User: Which surface of the sulfur carrier protein ThiS, from the Bacteroidota/Chlorobiota group, does this nanobody cover?

Target: MKVRVNSEKYELNDGDRVIALLKRLDLEGKKGFAVAVNAEVVPRSRWSDFLLHEEDEIIIISAAQGG

Starting binder: QVQLVESGGGLVQAGDSLRLSCAASGRTSIIQAVAWFRQAPGKEREFVAAIRWKSGSTYYADSVRGRFTISKDNAKNTVNLRMNSLKSEDTAIYYCAASIILIPGPLPNENSYYYWGQGTQVTVSS

Predicted complex (target, then binder):
Amino acid sequence: MKVRVNSEKYELNDGDRVIALLKRLDLEGKKGFAVAVNAEVVPRSRWSDFLLHEEDEIIIISAAQGG
Amino acid sequence: QVQLVESGGGLVQAGDSLRLSCAASGRTSIIQAVAWFRQAPGKEREFVAAIRWKSGSTYYADSVRGRFTISKDNAKNTVNLRMNSLKSEDTAIYYCAASIILIPGPLPNENSYYYWGQGTQVTVSS
Repeated sequence: MKVRVNSEKYELNDGDRVIALLKRLDLEGKKGFAVAVNAEVVPRSRWSDFLLHEEDEIIIISAAQGG
Repeated sequence: QVQLVESGGGLVQAGDSLRLSCAASGRTSIIQAVAWFRQAPGKEREFVAAIRWKSGSTYYADSVRGRFTISKDNAKNTVNLRMNSLKSEDTAIYYCAASIILIPGPLPNENSYYYWGQGTQVTVSS
């Protein structure tokens, strides 16, 4: 299936979840960013079970550090 | 997914010029920004310059503004740092770094860069 990550086309396997994308991008286990899918923020606790679909719009963006 | 290799470091005299290159390979289409950082012995790593991958907008640390120029060669997927009027204070290991996440604000925060090169040594003698 094809999705968009920060406006760039990206190919995933059918049935992939947010965590699979993050593994491919070498971001699994990394901090300092947030993920939204189709303008809905996906909290870190949901990354392992949030299913991605064809044509999803995924935004990965820097997050403010707590003080 | 992204690999960065720096080149062009060396030993030069104060007042000389030097050009560093950062070759990006792999899935370079997802790069959002590339930056140069440097670390002098006994000091914290510091921001030098950055360029946004698509727009080409550039950012510079105050200590290098007017002397250093960052540029991108789209055909070669390389980012260059031209360093003019080098000073002994510019002696450091220079690191190329890339971010694949969106950074809406200024680019100097090293924690927003997830891919790093091995570094290249620049030594400026008087």

Expert: It covers the target's I59 to S62 strand, neighboring F33, the helix end and loop from R24 to K30, and N6, E8 and Y10. Binder CDR3 supplies most contacts, with CDR1 beside target Y10. Numbering is sequential along each chain, not an antibody scheme. Every structure and binding outcome here is computed, not measured.

User: The first trial swaps in S29P, I100V and S112D. Claim: it and the starting design are predicted to bind about equally. True or false?

Expert: False; the variant is predicted to bind better and becomes the current lead. In CDR3, D112 hydrogen-bonds to target S62, which serine only grazed, although binder L102 loses one bond to S62. V100 keeps its backbone bond to target N6 and touches L27 but no longer L25. CDR1 position 29 still just brushes target E8. Aspartate's longer reach may help, but no swap is isolated.

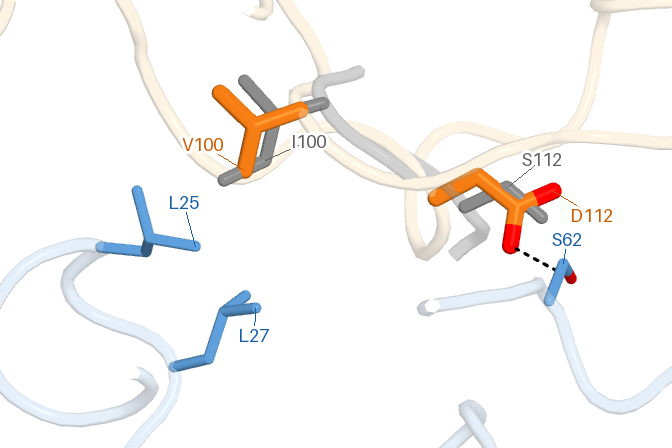
I100V and S112D near target L25, L27 and S62, with old side chains gray, new ones orange and target residues blue. The close-ups each come from a single predicted structure, whose polar contacts are dashed; a bond that most other predictions lack is treated as absent in the text.

User: Should I101L bind worse than the current lead?

Expert: No, it is predicted to bind about the same, so it is not kept. This CDR3 side chain still rests against target L27 and S62, trading I60 for F33. The largely hydrophobic patch seems to accept either isomer.

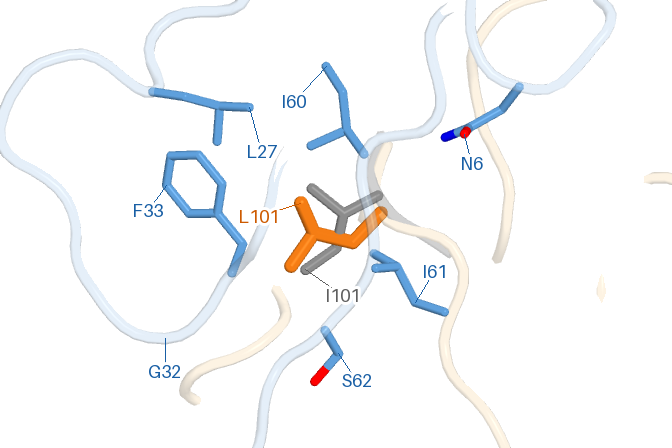
I101L among target L27, F33, I60 and S62.

User: Are I101Y, P104L and D112N together an upgrade or a downgrade?

Expert: A large predicted downgrade, with no reliable placement of the binder. In the current lead, these CDR3 residues meet the target's L27 patch, I61 and S62 respectively. Tyrosine may be too bulky for that patch, but the swaps cannot be separated.

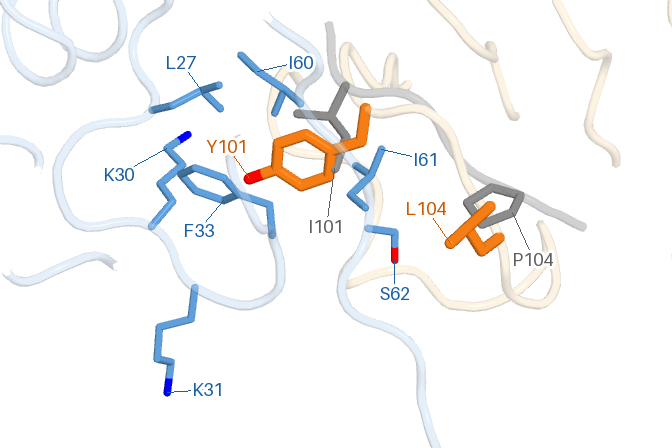
I101Y and P104L near target L27, F33, I60 and I61.

User: What's the binding outcome of Y115D?

Expert: No meaningful predicted shift. This CDR3 tyrosine lies against target D26 and hydrogen-bonds to it and to the L25 backbone. Aspartate loses all that and sets like charges together. Elsewhere, binder Q1 gains a backbone bond to target R24, while binder R27 approaches that same positive residue. The contacts don't clearly explain the tie.

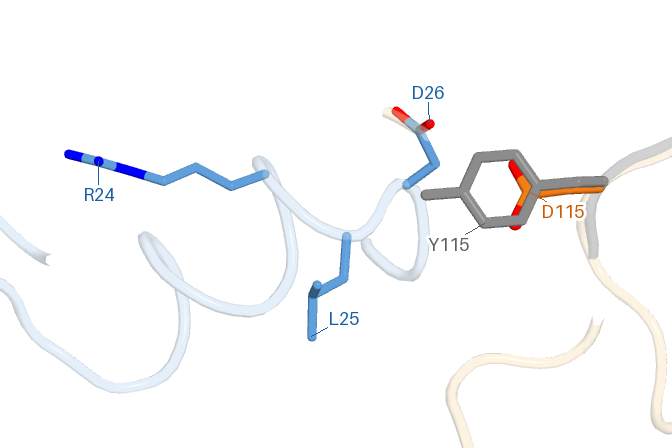
Y115D beside target R24, L25 and D26.

User: Claim: Y115W and the current lead should bind about equally. True or false?

Expert: False; the variant is predicted to bind worse. Tryptophan still leans on target D26 but makes neither hydrogen bond. Since aspartate loses those bonds without penalty, the larger ring's fit may be the problem.

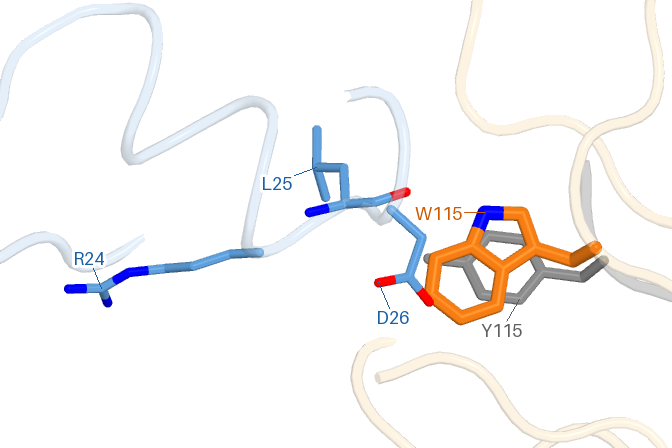
Y115W beside target R24, L25 and D26.

User: Would P29N, L102N and I103T weaken binding?

Expert: Yes, the prediction is far worse, and the binder finds no convincing position. Binder P29 and I103 only skim the target, whereas L102 nestles against target N6 and I61 and pairs its backbone with I60 and S62. A polar side chain there is the likeliest culprit, though not an isolated one.

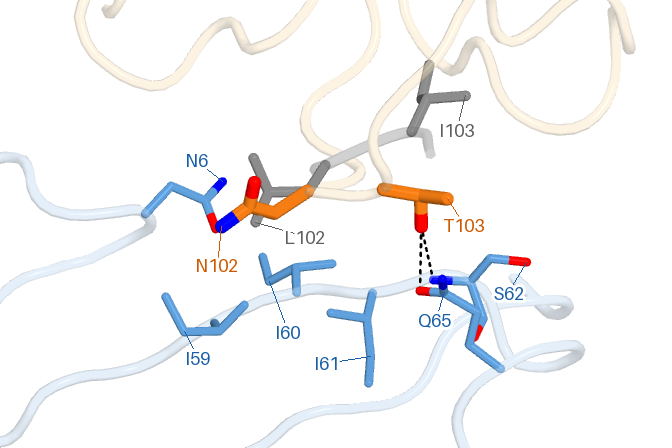
L102N and I103T along target I59 to S62.

User: Is the trial with S55D, I101L and P108D an upgrade or a downgrade?

Expert: A predicted upgrade, and all three swaps join the current lead. L101 again trades target I60 for F33, which alone made no difference. Neither position 55 in CDR2 nor 108 in CDR3 steadily touches the target, before or after. Charge or loop shape could matter, but the contacts leave the gain unexplained.

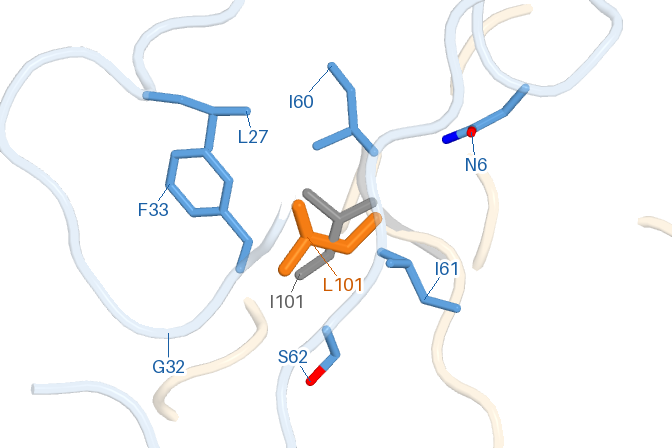
I101L near target L27, F33, I60 and S62.

User: What comes of R27N, L102P and Y115R?

Expert: A large predicted reduction, with no trustworthy bound arrangement. Binder R27 has no stable contact to lose, while Y115 bonds to target L25 and D26. Proline lacks a backbone NH, so at 102 it plausibly disrupts pairing with target I60 and S62, although the other swaps may contribute.

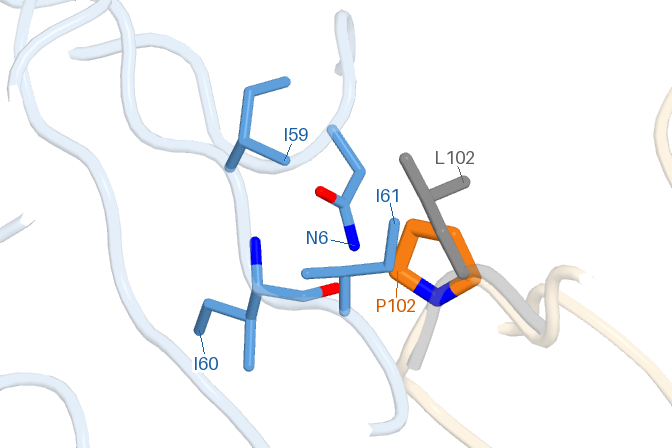
L102P, laid onto the earlier design's pose, near target N6, I59, I60 and I61.

User: Claim: a variant with L101I, D108S and Y114H should bind about as well as the current lead. True or false?

Expert: True, about equally in the prediction, so none is kept. I101 returns from target F33 to I60, and position 108 still has no lasting contact. In CDR3, H114 keeps tyrosine's packing against target L27 and K30 but drops its hydrogen bond to the K31 backbone. A tie could conceal opposing effects.

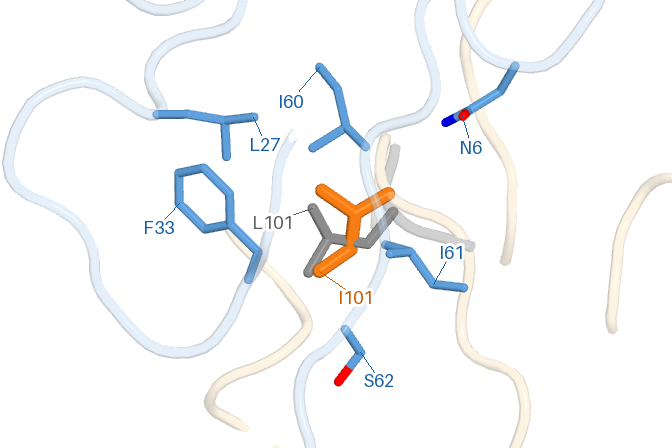
L101I near target L27, F33, I60 and S62.

User: Should P104L alone bind worse?

Expert: No, it is expected to bind about the same, and proline stays. Both side chains sit against target I61, suggesting that a nonpolar contact serves here without needing proline's rigid ring.

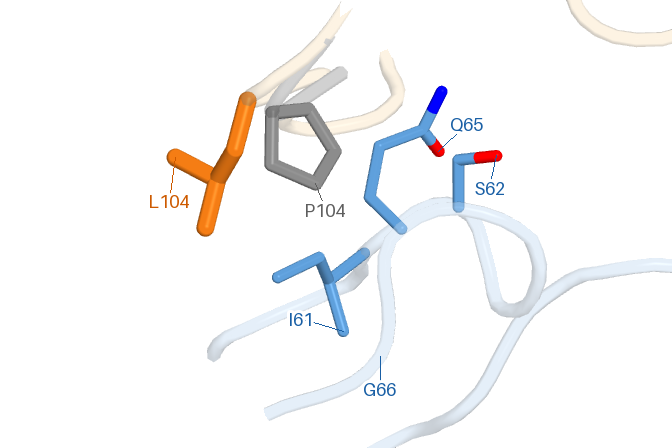
P104L beside target I61, S62 and Q65.

User: Do P29G, V100T and L101S make an upgrade or a downgrade?

Expert: A steep predicted downgrade, leaving the binder's placement uncertain. In the current lead, V100 bonds through its backbone to target N6, and L101 covers L27 and F33. Hydroxyl side chains probably suit this greasy surface poorly, and glycine may loosen CDR1, but their shares are unknown.

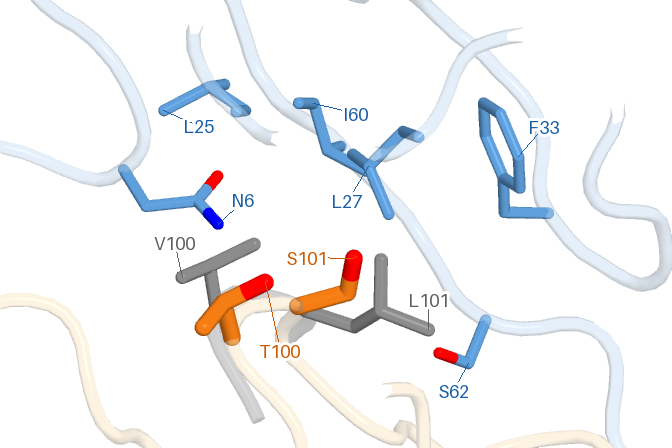
L101S and V100T near target N6, L25, L27 and F33.

User: What's the outcome of P29F?

Expert: A predicted reduction. Proline hardly reaches target E8, while phenylalanine settles against Y10. Binder R27 also comes near target R24, so repulsion or an altered CDR1 shape may outweigh the added packing.

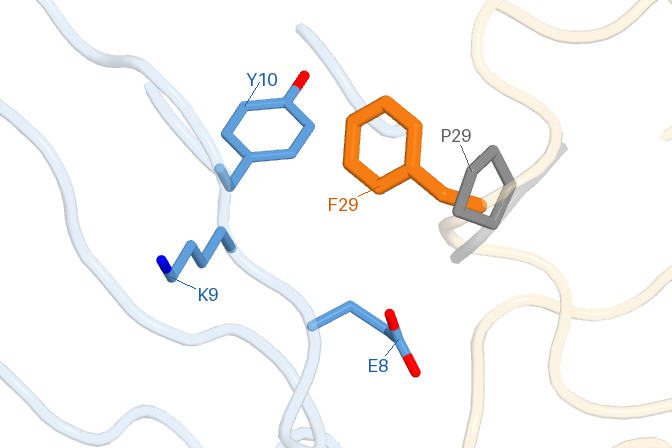
P29F beside target E8, K9 and Y10.

User: Claim: R27G should leave binding about equal. True or false?

Expert: True, according to the prediction, and arginine stays. Neither residue holds a steady target contact in this comparison, so this CDR1 side chain appears to contribute little.

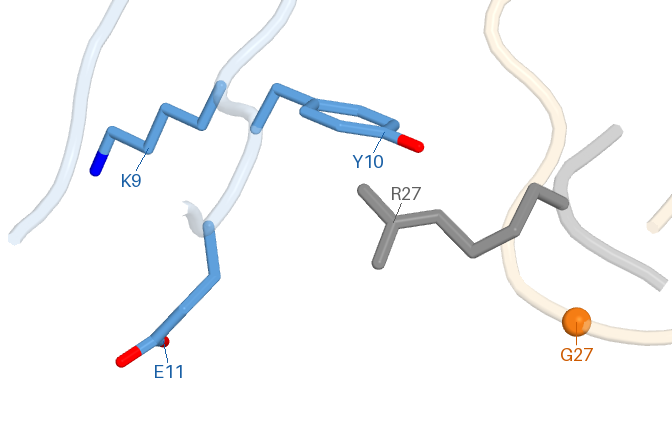
R27G near target K9, Y10 and E11.

User: Should I30K, L102M and P104S bind worse than the current lead?

Expert: Yes, far worse in the model, and the binder shifts. CDR1 position 30 exchanges packing on target Y10 and L25 for contact with E8 and a backbone bond to Y10. M102 preserves leucine's contacts, but S104 lets go of target I61. Binder P29 now reaches target L25, while L101 loses L27 and Y115 loses its L25 bond and D26 packing. The two polar swaps seem likelier causes than methionine.

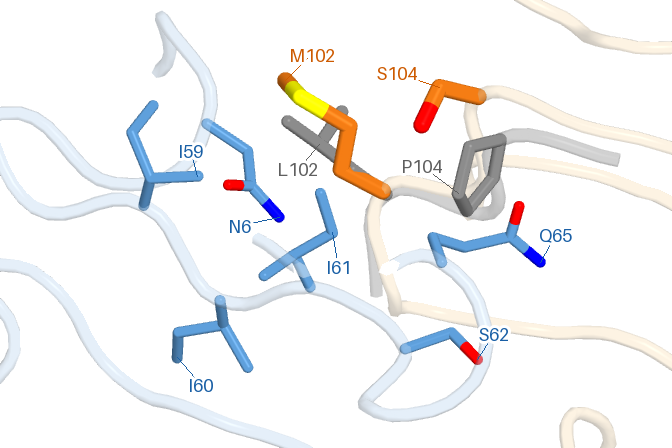
L102M and P104S near target N6 and I59 to S62.

User: Upgrade or downgrade for P104L, Y114W and Y115D?

Expert: A large predicted downgrade. L104 still meets target I61. W114 adds target F33 to L27 and K30 but loses the K31 bond, D115 loses tyrosine's contacts, and binder L101 comes off target L27. P104L and Y115D were each neutral alone, the latter on an earlier lead, so crowding by tryptophan or the combination itself may be responsible.

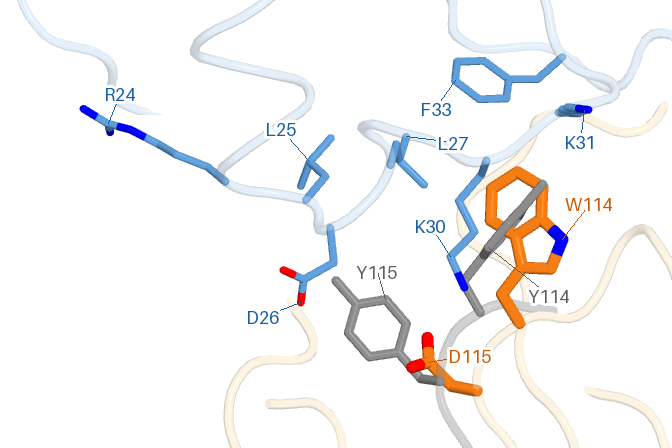
Y114W and Y115D near target D26, L27, K30 and F33.

User: What do L102G, P104H and Y115T do to binding?

Expert: They bring a large predicted reduction. G102 keeps the backbone pairing with target I60 and S62 but loses leucine's packing on N6, I59 and I61. H104 only grazes target I61 and Q65, and T115 gives up L25 and D26. Backbone pairing apparently cannot make up for so much lost side-chain contact.

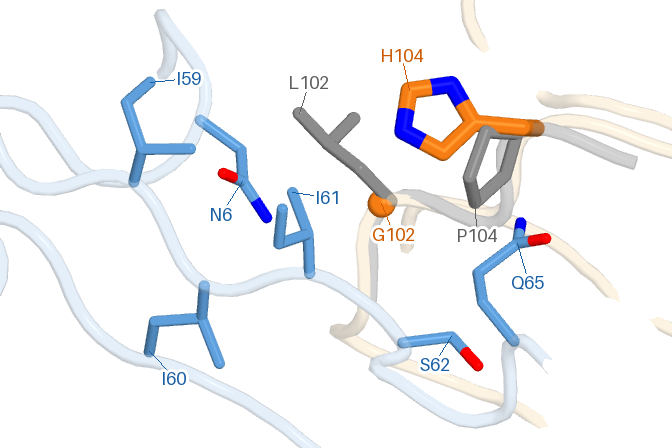
L102G and P104H near target N6, I59, I61 and Q65.

User: Claim: Y114H alone and the current lead should bind about equally. True or false?

Expert: False; the variant is predicted to bind better and becomes the current lead. Histidine keeps the packing on target L27 and K30 without tyrosine's bond to the K31 backbone. A smaller ring may fit more easily, though the contacts don't establish why. Its earlier tie suggests that L101I, D108S or both offset the benefit.

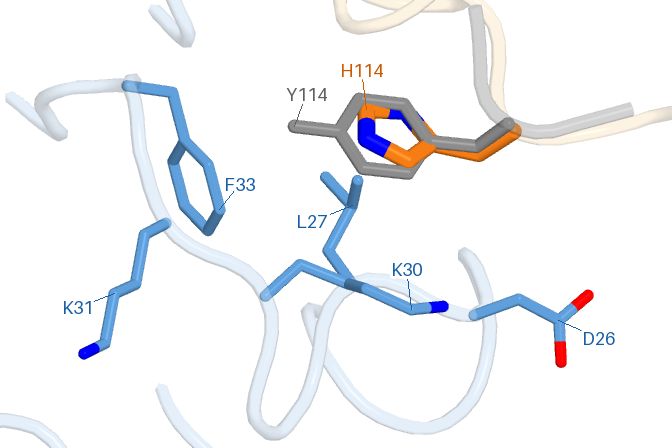
Y114H beside target L27, K30 and K31.

User: Which design is best overall, and what does this target want?

Expert: The best carries S29P, S55D, I100V, I101L, P108D, S112D and Y114H. It has a confidently modelled interface and is predicted to bind far better than the start.

Final binder: QVQLVESGGGLVQAGDSLRLSCAASGRTPIIQAVAWFRQAPGKEREFVAAIRWKDGSTYYADSVRGRFTISKDNAKNTVNLRMNSLKSEDTAIYYCAASVLLIPGPLDNENDYHYWGQGTQVTVSS

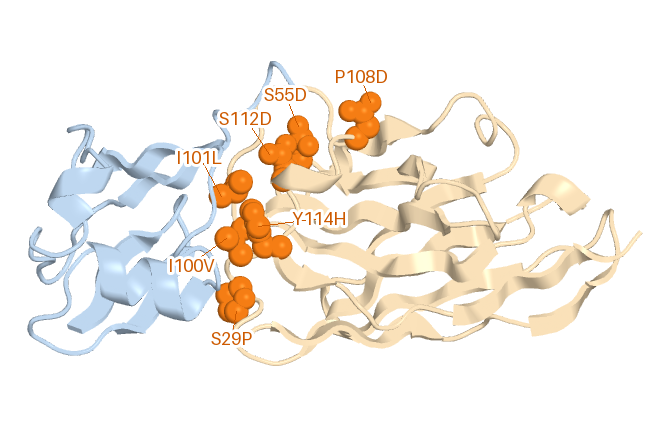
The whole final complex, with the target pale blue, the binder pale orange and side chains that differ from the start as orange spheres.

The predictions favor a hydrophobic CDR3 stretch: valine at binder 100 by target L25 and L27, leucine or isoleucine at 101 by L27, and leucine at 102, covering I59 and I61 while its backbone pairs with I60 and S62. Proline or leucine suits 104, against target I61.

Around that core, they favor histidine at binder 114 against target L27 and K30. The best design also has aspartate at 112 bonding to target S62, isoleucine at 30 against Y10, and tyrosine at 115 beside D26, where aspartate alone is tolerated.

They disfavor phenylalanine at binder 29 and tryptophan at 115. On the weaker evidence of combined swaps, they also argue against polar side chains at 30, 100 to 102 and 104, glycine or proline at 102, tyrosine at 101 and tryptophan at 114.